# Mutating a minibinder against an Acidocella isochorismatase-like protein

The target is an isochorismatase-like domain-containing protein from Acidocella.

Target sequence: MKKTALLVIDVQNIYAAPESPLYVSSIEHSLANINLLIEAFSKAAKPVIYVRHVHRADGRDAGRMFDFGGAAEPVSFVEGAEESAYVPQLHIADAGLHITKRRYSSFEGTELDGILRSLGCDGVAICGYMTNFCCDTTARAAHDKDYFVDFIADATGAPALSETYTEAHIIEAVSTTLAAGFARIYGTAAYIDGLR

Starting binder: SGRFSPEERALRAQLIRDLKAFLKYLFKAAKASEDPEAKARYEQAMKDTRILLIQLRYGGWSYEEAVAFLEEHGLADMFDAFRRR

In silico complex, binder last:
Amino acid sequence: MKKTALLVIDVQNIYAAPESPLYVSSIEHSLANINLLIEAFSKAAKPVIYVRHVHRADGRDAGRMFDFGGAAEPVSFVEGAEESAYVPQLHIADAGLHITKRRYSSFEGTELDGILRSLGCDGVAICGYMTNFCCDTTARAAHDKDYFVDFIADATGAPALSETYTEAHIIEAVSTTLAAGFARIYGTAAYIDGLR
Amino acid sequence: SGRFSPEERALRAQLIRDLKAFLKYLFKAAKASEDPEAKARYEQAMKDTRILLIQLRYGGWSYEEAVAFLEEHGLADMFDAFRRR
């Protein structure tokens, strides 16, 4: 018998504001899908786990997050900053669980694995931001920890990486690769129908 | 890191701060614009500025590559004027 938890990854203001460097152009559509998933999982009495990415203001917990390319950047995702708060329109389930993370994978250095085991989960459904970073790394980590992975592609999003490497290209590339060996890929509507 | 000199790192860090402020300025300018053509120009500048910030953060672009991008996309004059005020 399969028990799946919904992982709602990094639905934070840094991705939702047009003046943000990391603005996700599909935010209204993908957030609507995320909220539909939260409602469906709540109705089905399945776990909903919220993850926020945060860092200390002094950056002492950031590892390589801001200097991997050889030049240090200012710390972002500072805990307590407006950009780090949940998007106001995000539906917060009454029984939802909340964790923070400091790396791309939601498992790295967090209580997520212990929570999932305690809840008797053998699967995760993934939504949130960014498709090609936190969602991707979490999907791969979940697979390598022997969870079934459902990747809800149209409930994720990412800023374009260039003029020609757009959000749509990113979602297709990540989904195609994950489908080849890590996850099952779903659209939100089809996934919710399967929960009924 | 040894990839960029200390001088290059300082230039890049200052540029990132200035570009973030510029992005906020462009957003306000786009919202205030009643001329659809001017509004579209500000919105395109926002898209280009976000790509530049992404490349500086994740793409390893140098200061010179960032300056070349601003010139190529027609943003350099507006950005320089923004910084001088």

All structures and binding effects here come from computational prediction, not measurement.

## 1. L23H/R50Y/R57A

L23H/R50Y/R57A scores far below the starting design, our first template. In that template, Leu23 rests against target Glu19, Ser20 and Pro21, Arg50 hydrogen-bonds to the target's Pro18 backbone, and Arg57 forms a salt bridge with target Glu73. The variant has no reliable placement, and the blame can't be divided among the mutations.

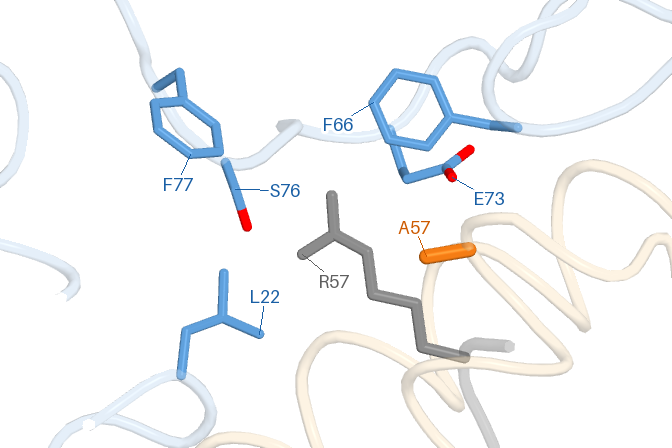
R57A near target Phe66, Glu73 and Ser76, with the old side chain gray, the new one orange and target residues blue. Each close-up shows one of several predicted models, with close polar atoms joined by dashes; only those that persist from model to model count as bonds in the text.

## 2. F27H/S62T/E65Q

F27H/S62T/E65Q leaves computed binding about level. Histidine keeps Phe27's contacts with target Pro18 and Glu19 and adds a hydrogen bond to Glu19, with no net benefit. Binder positions 62 and 65 have no lasting target contact before or after.

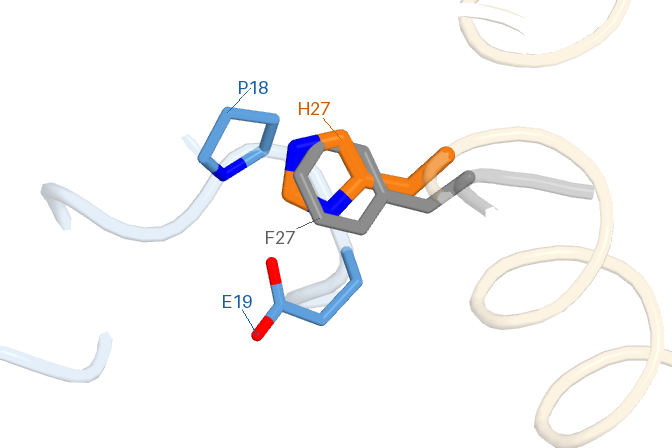
F27H beside target Pro18 and Glu19.

## 3. L23R/K24Q/F27L/R50L

L23R/K24Q/F27L/R50L is predicted to weaken binding sharply, and the docking becomes uncertain. All four original residues touch the target's Pro18–Pro21 loop. Putting a charge at Leu23 and removing Arg50's hydrogen-bonding group are both plausible causes.

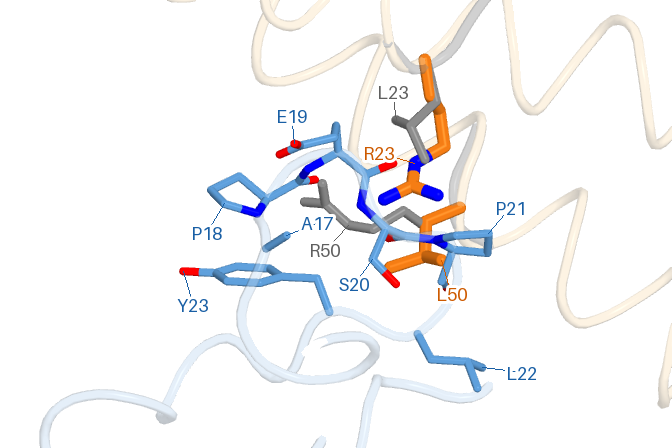
L23R and R50L, overlaid on the template's pose, along target Ala17 to Tyr23.

## 4. L23K/L53K/I54F

With L23K/L53K/I54F, computed binding goes down steeply and no convincing complex emerges. Leu23 and Leu53 both meet target Pro21, while Ile54 meets target Pro159 and Leu161. Two lysines probably suit the nonpolar proline ring poorly, and phenylalanine may crowd its neighbors.

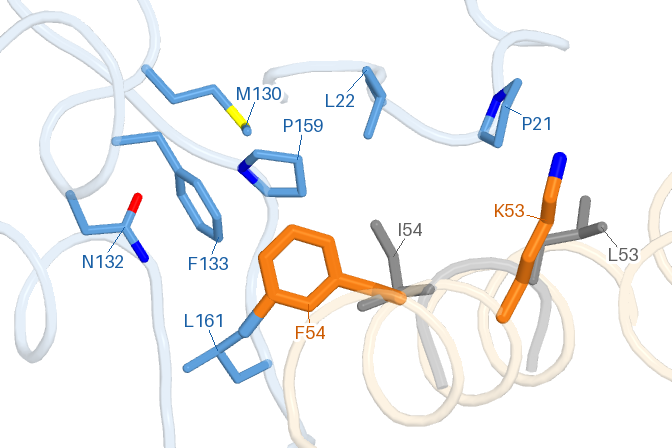
I54F and L53K near target Pro21, Leu22, Pro159 and Leu161.

## 5. F27K

F27K alone gives a predicted loss, with the binder's placement left in doubt. Lysine could in principle pair with target Glu19, but it removes the ring lying against that residue and Pro18. Since histidine was tolerated, a flat surface seems more useful here than a complementary charge.

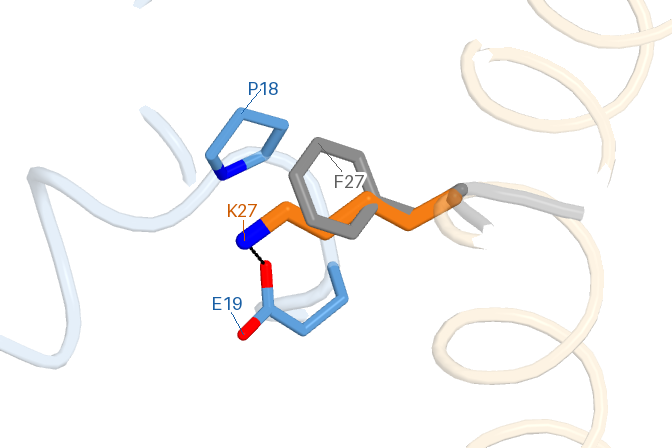
F27K next to target Pro18 and Glu19.

## 6. I16L/R50H/L53M/Y58K

I16L/R50H/L53M/Y58K falls far below the template in score and has no dependable pose. Ile16 originally touches target Glu73, Leu53 touches Pro21, and Tyr58 reaches Phe68 and Phe133. Histidine may be too short to reproduce Arg50's backbone bond, but any of the four could contribute.

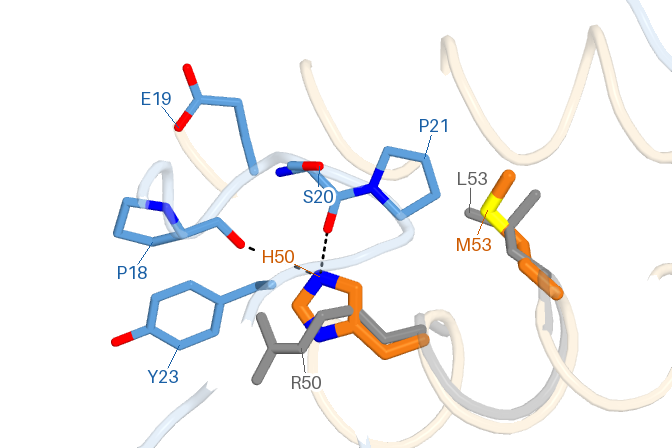
R50H and L53M by target Pro18, Pro21 and Tyr23.

## 7. R57Q

R57Q is predicted to strengthen binding and becomes the template. Arginine's salt bridge to target Glu73 disappears, as does its contact with Phe66. Glutamine still hydrogen-bonds to target Ser76 and adds a bond to the Pro74 backbone.

The surroundings shift too. Binder Ala13 now meets target Glu73, Ile16 moves from Glu73 to Pro74, and Tyr58 trades Phe133 for Leu22. A shorter, neutral polar side chain apparently fits this loop well enough to outweigh a salt bridge.

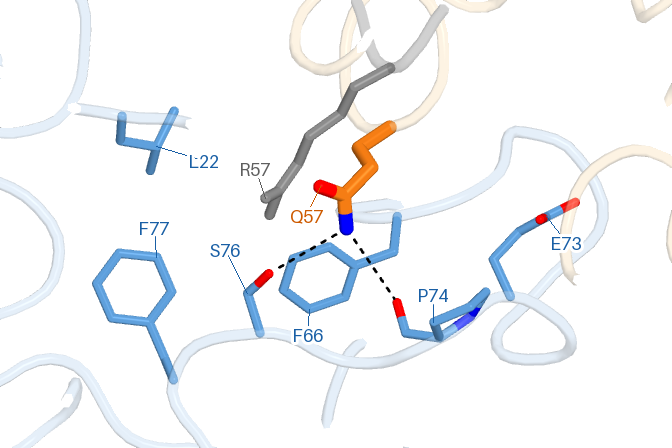
R57Q among target Phe66, Glu73, Pro74 and Ser76.

## 8. F27Y

F27Y scores on a par with the template. Tyrosine covers target Pro18 and Glu19 as phenylalanine does, again suggesting that the ring is what counts. The mutation isn't kept at this step.

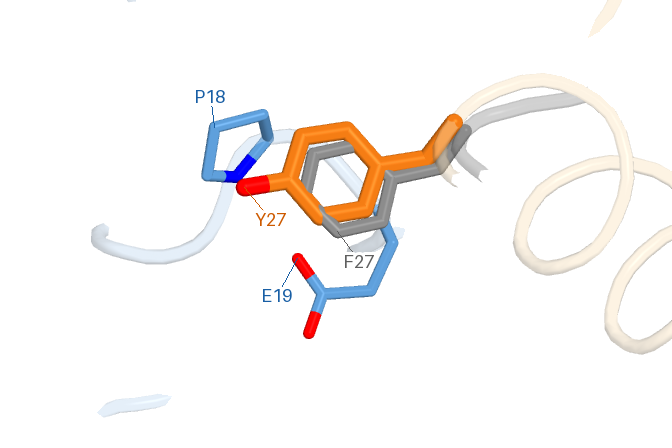
F27Y against target Pro18 and Glu19.

## 9. R9K/R12K/D48E

R9K/R12K/D48E makes little predicted difference. Where the arginines only grazed the target, Lys9 contacts its Gly70 and Lys12 hydrogen-bonds to its Gly69 backbone. Binder Tyr58 also gains a bond to target Ser76. Glu48, like the aspartate before it, leaves a negative charge near target Glu163.

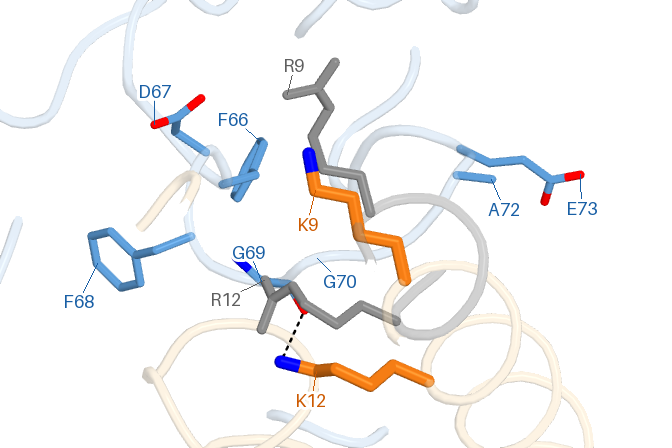
R9K and R12K beside the target stretch from Phe66 to Glu73.

## 10. R3Y

Computed binding holds steady with R3Y, so the template stays. The tyrosine reaches target Phe68, where arginine had no consistent partner, and binder Tyr58 regains Phe133. Gln57 loses its bond to target Ser76, which may offset those additions.

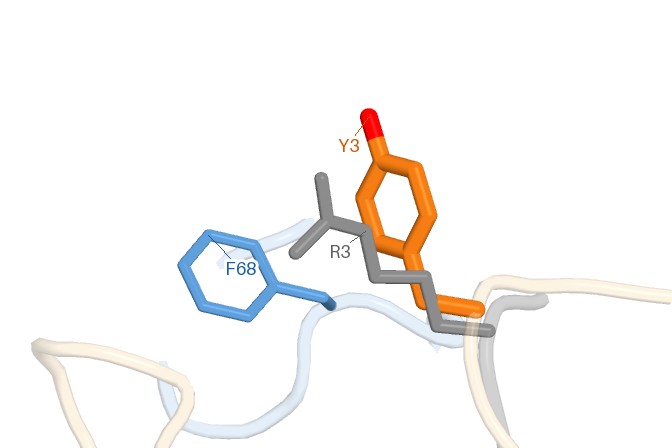
R3Y near target Phe68.

## 11. R9H/R50Y/G59M

R9H/R50Y/G59M brings a large predicted loss and an unreliable pose. Arg9 is peripheral and Gly59 has no regular target contact, whereas Arg50 bonds to the target's Pro18 backbone and lies against Pro21 and Tyr23. That makes R50Y the leading suspect, although replacing a loop glycine could also strain the binder.

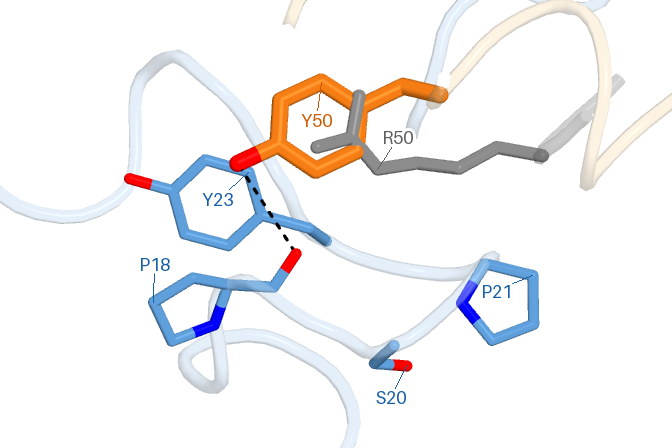
R50Y near target Pro18, Pro21 and Tyr23.

## 12. R3Y/F27Y/A29L/L53I

Computed binding goes up with R3Y/F27Y/A29L/L53I, and all four mutations enter the template. Tyr3 merely brushes target Gly69, Tyr27 retains Pro18 and Glu19, Ile53 retains Pro21, and Leu29 stays off the interface.

These contacts don't explain the gain. R3Y and F27Y were each neutral alone, which points to A29L, L53I or a combined effect.

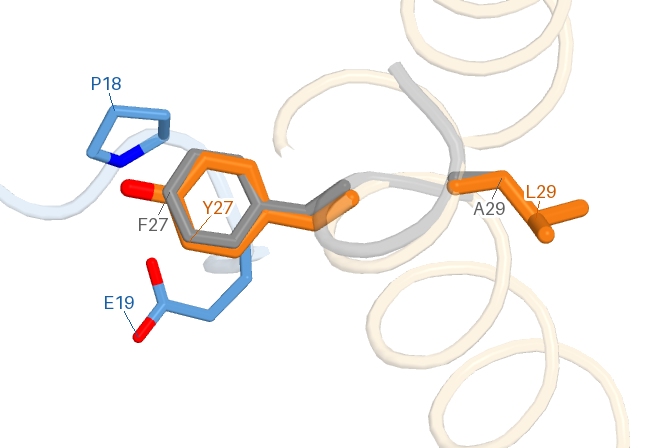
F27Y and A29L, with target Pro18 and Glu19.

## 13. S1T/L23F/I51V

S1T/L23F/I51V is predicted to weaken binding greatly, leaving no trustworthy placement. Ser1 only skims target Gly69. The other mutations alter more substantial packing: phenylalanine may be too bulky for Leu23's spot on target Glu19–Pro21, and valine shortens Ile51's reach toward target Leu161 and Ser162.

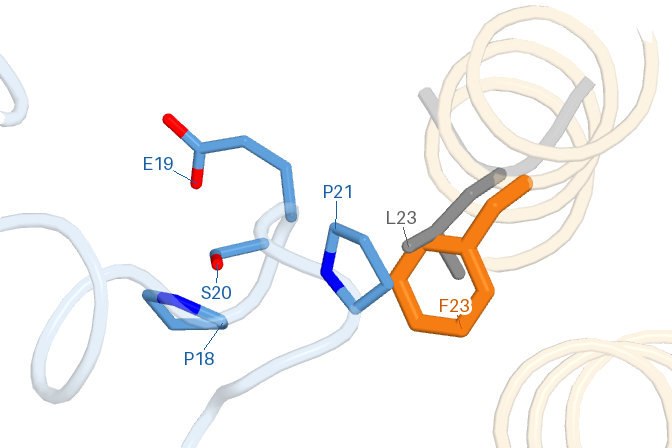
L23F along target Pro18 to Pro21.

## 14. E65Q

E65Q leaves the score essentially unchanged and isn't adopted. This position on the binder's third helix makes no persistent target contact with either side chain, so its charge appears unimportant.

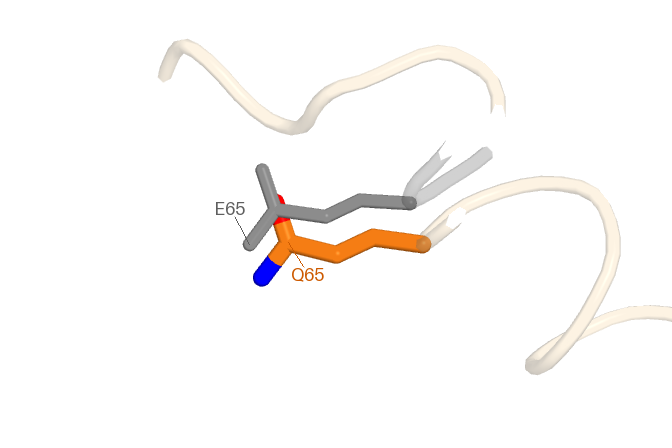
E65Q, with no target residue close enough to draw.

## 15. L23N/Q44E/I54M

L23N/Q44E/I54M scores far below the template. Asn23 hydrogen-bonds to the target's Glu19 backbone but gives up leucine's packing across Glu19–Pro21. Met54 keeps target Leu22 and Pro159, while position 44 loses its faint contact with target Glu163.

Elsewhere, binder His73 gains a bond to Glu163, but Ile51 loses target Leu161 and Gln57 loses both its hydrogen bonds. The new polar contacts seem a poor exchange for the original fit.

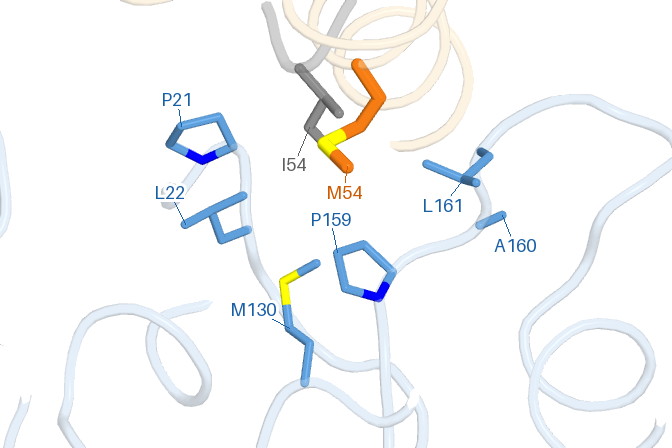
I54M near target Leu22, Pro159 and Leu161.

## 16. T49L/Q57H/E64A

T49L/Q57H/E64A yields a predicted gain and becomes the template. His57 keeps the bond to the target's Pro74 backbone and also lies against that proline. It drops the bond to target Ser76, which binder Tyr58 now leans against.

Ring-on-proline packing is a reasonable explanation. However, Leu49 and Ala64, though without steady target contacts, could help through the binder's own fold.

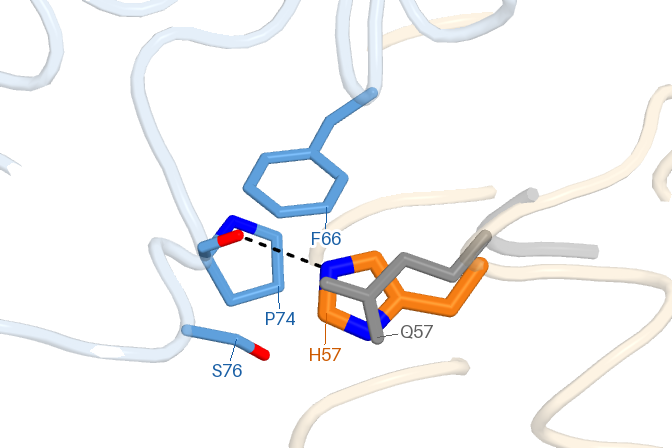
Q57H beside target Phe66, Pro74 and Ser76.

## 17. Y3R/Y58F/W61Y

Computed binding goes down with Y3R/Y58F/W61Y. Tyr58 nestles against target Leu22, Phe66 and Ser76 and hydrogen-bonds to the serine, whereas Phe58 contacts Phe133 instead. Position 3 loses target Phe68, and position 61 remains off the interface.

Binder His57 also loses its Pro74 bond, while Ile51 picks up target Glu163. The tyrosine hydroxyl may help hold this region in place, though it isn't tested alone.

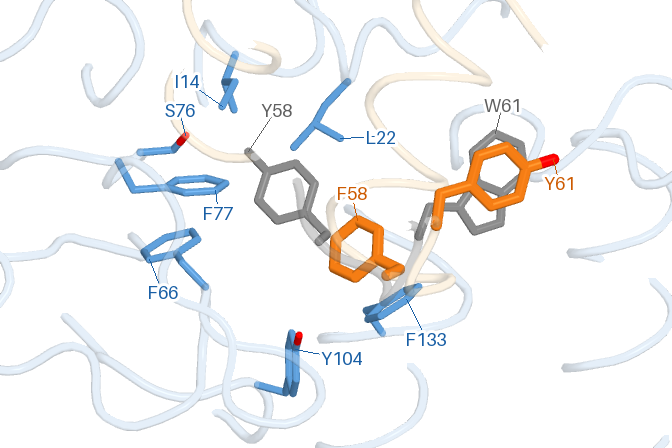
Y58F and W61Y near target Leu22, Phe66, Ser76 and Phe133.

## 18. R12V

R12V produces a large predicted loss. Arg12 only just reaches target Gly69, and valine has no regular contact, so the contacts hardly account for the drop. Lysine was tolerated in variant 9. Perhaps a long, positive side chain helps, or beta-branched valine unsettles the binder's first helix.

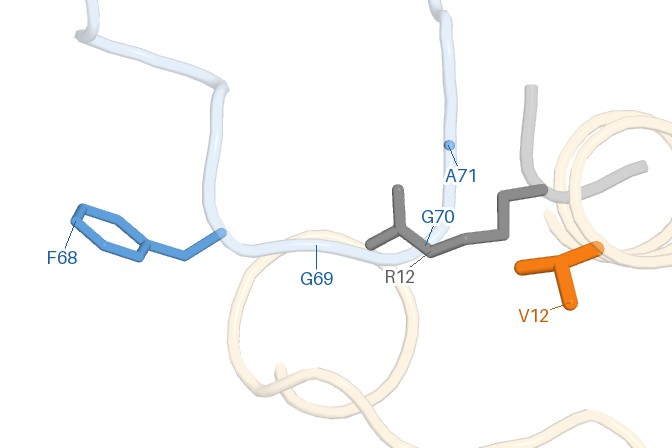
R12V near target Phe68 to Ala71.

## What the predictions favor

The best design is variant 16, which scores far above the start and has a confidently modelled interface. It carries R3Y/F27Y/A29L/T49L/L53I/R57H/E64A.

Final binder: SGYFSPEERALRAQLIRDLKAFLKYLYKLAKASEDPEAKARYEQAMKDLRILIIQLHYGGWSYAEAVAFLEEHGLADMFDAFRRR

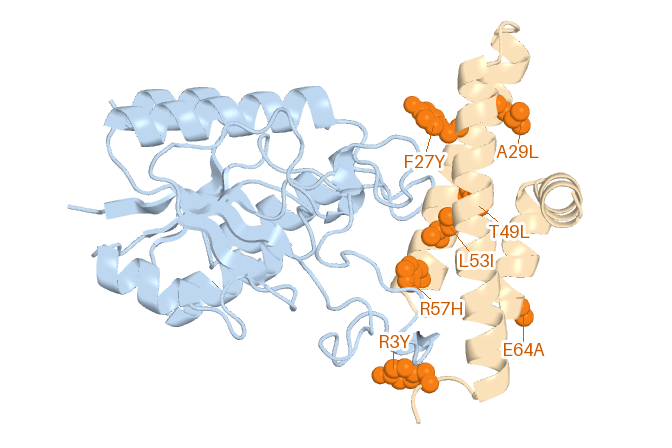
The final complex, with the target pale blue, the binder pale orange and mutated side chains as orange spheres.

At the target's Pro18–Tyr23 loop, the predictions favor leucine at binder position 23, a ring at 27, leucine or isoleucine at 53, and Arg50 bonding to the backbone. Every variant replacing Leu23 or Arg50 scores far lower, though always with other mutations present.

Around target Pro159–Ser162, the modelled interface uses Ile51 and Ile54 for nonpolar packing and Gln55 for a backbone hydrogen bond. Near target Pro74 and Ser76, it favors glutamine or histidine at 57, ahead of arginine, with tyrosine at 58. Arginine or lysine looks safest at 12.

The changes to avoid are lysine at 27, valine at 12 and, less certainly, charged, polar or bulky replacements around target Pro21. Extra hydrogen bonds alone don't reliably improve predicted binding, so preserving the close fit against these loops comes first.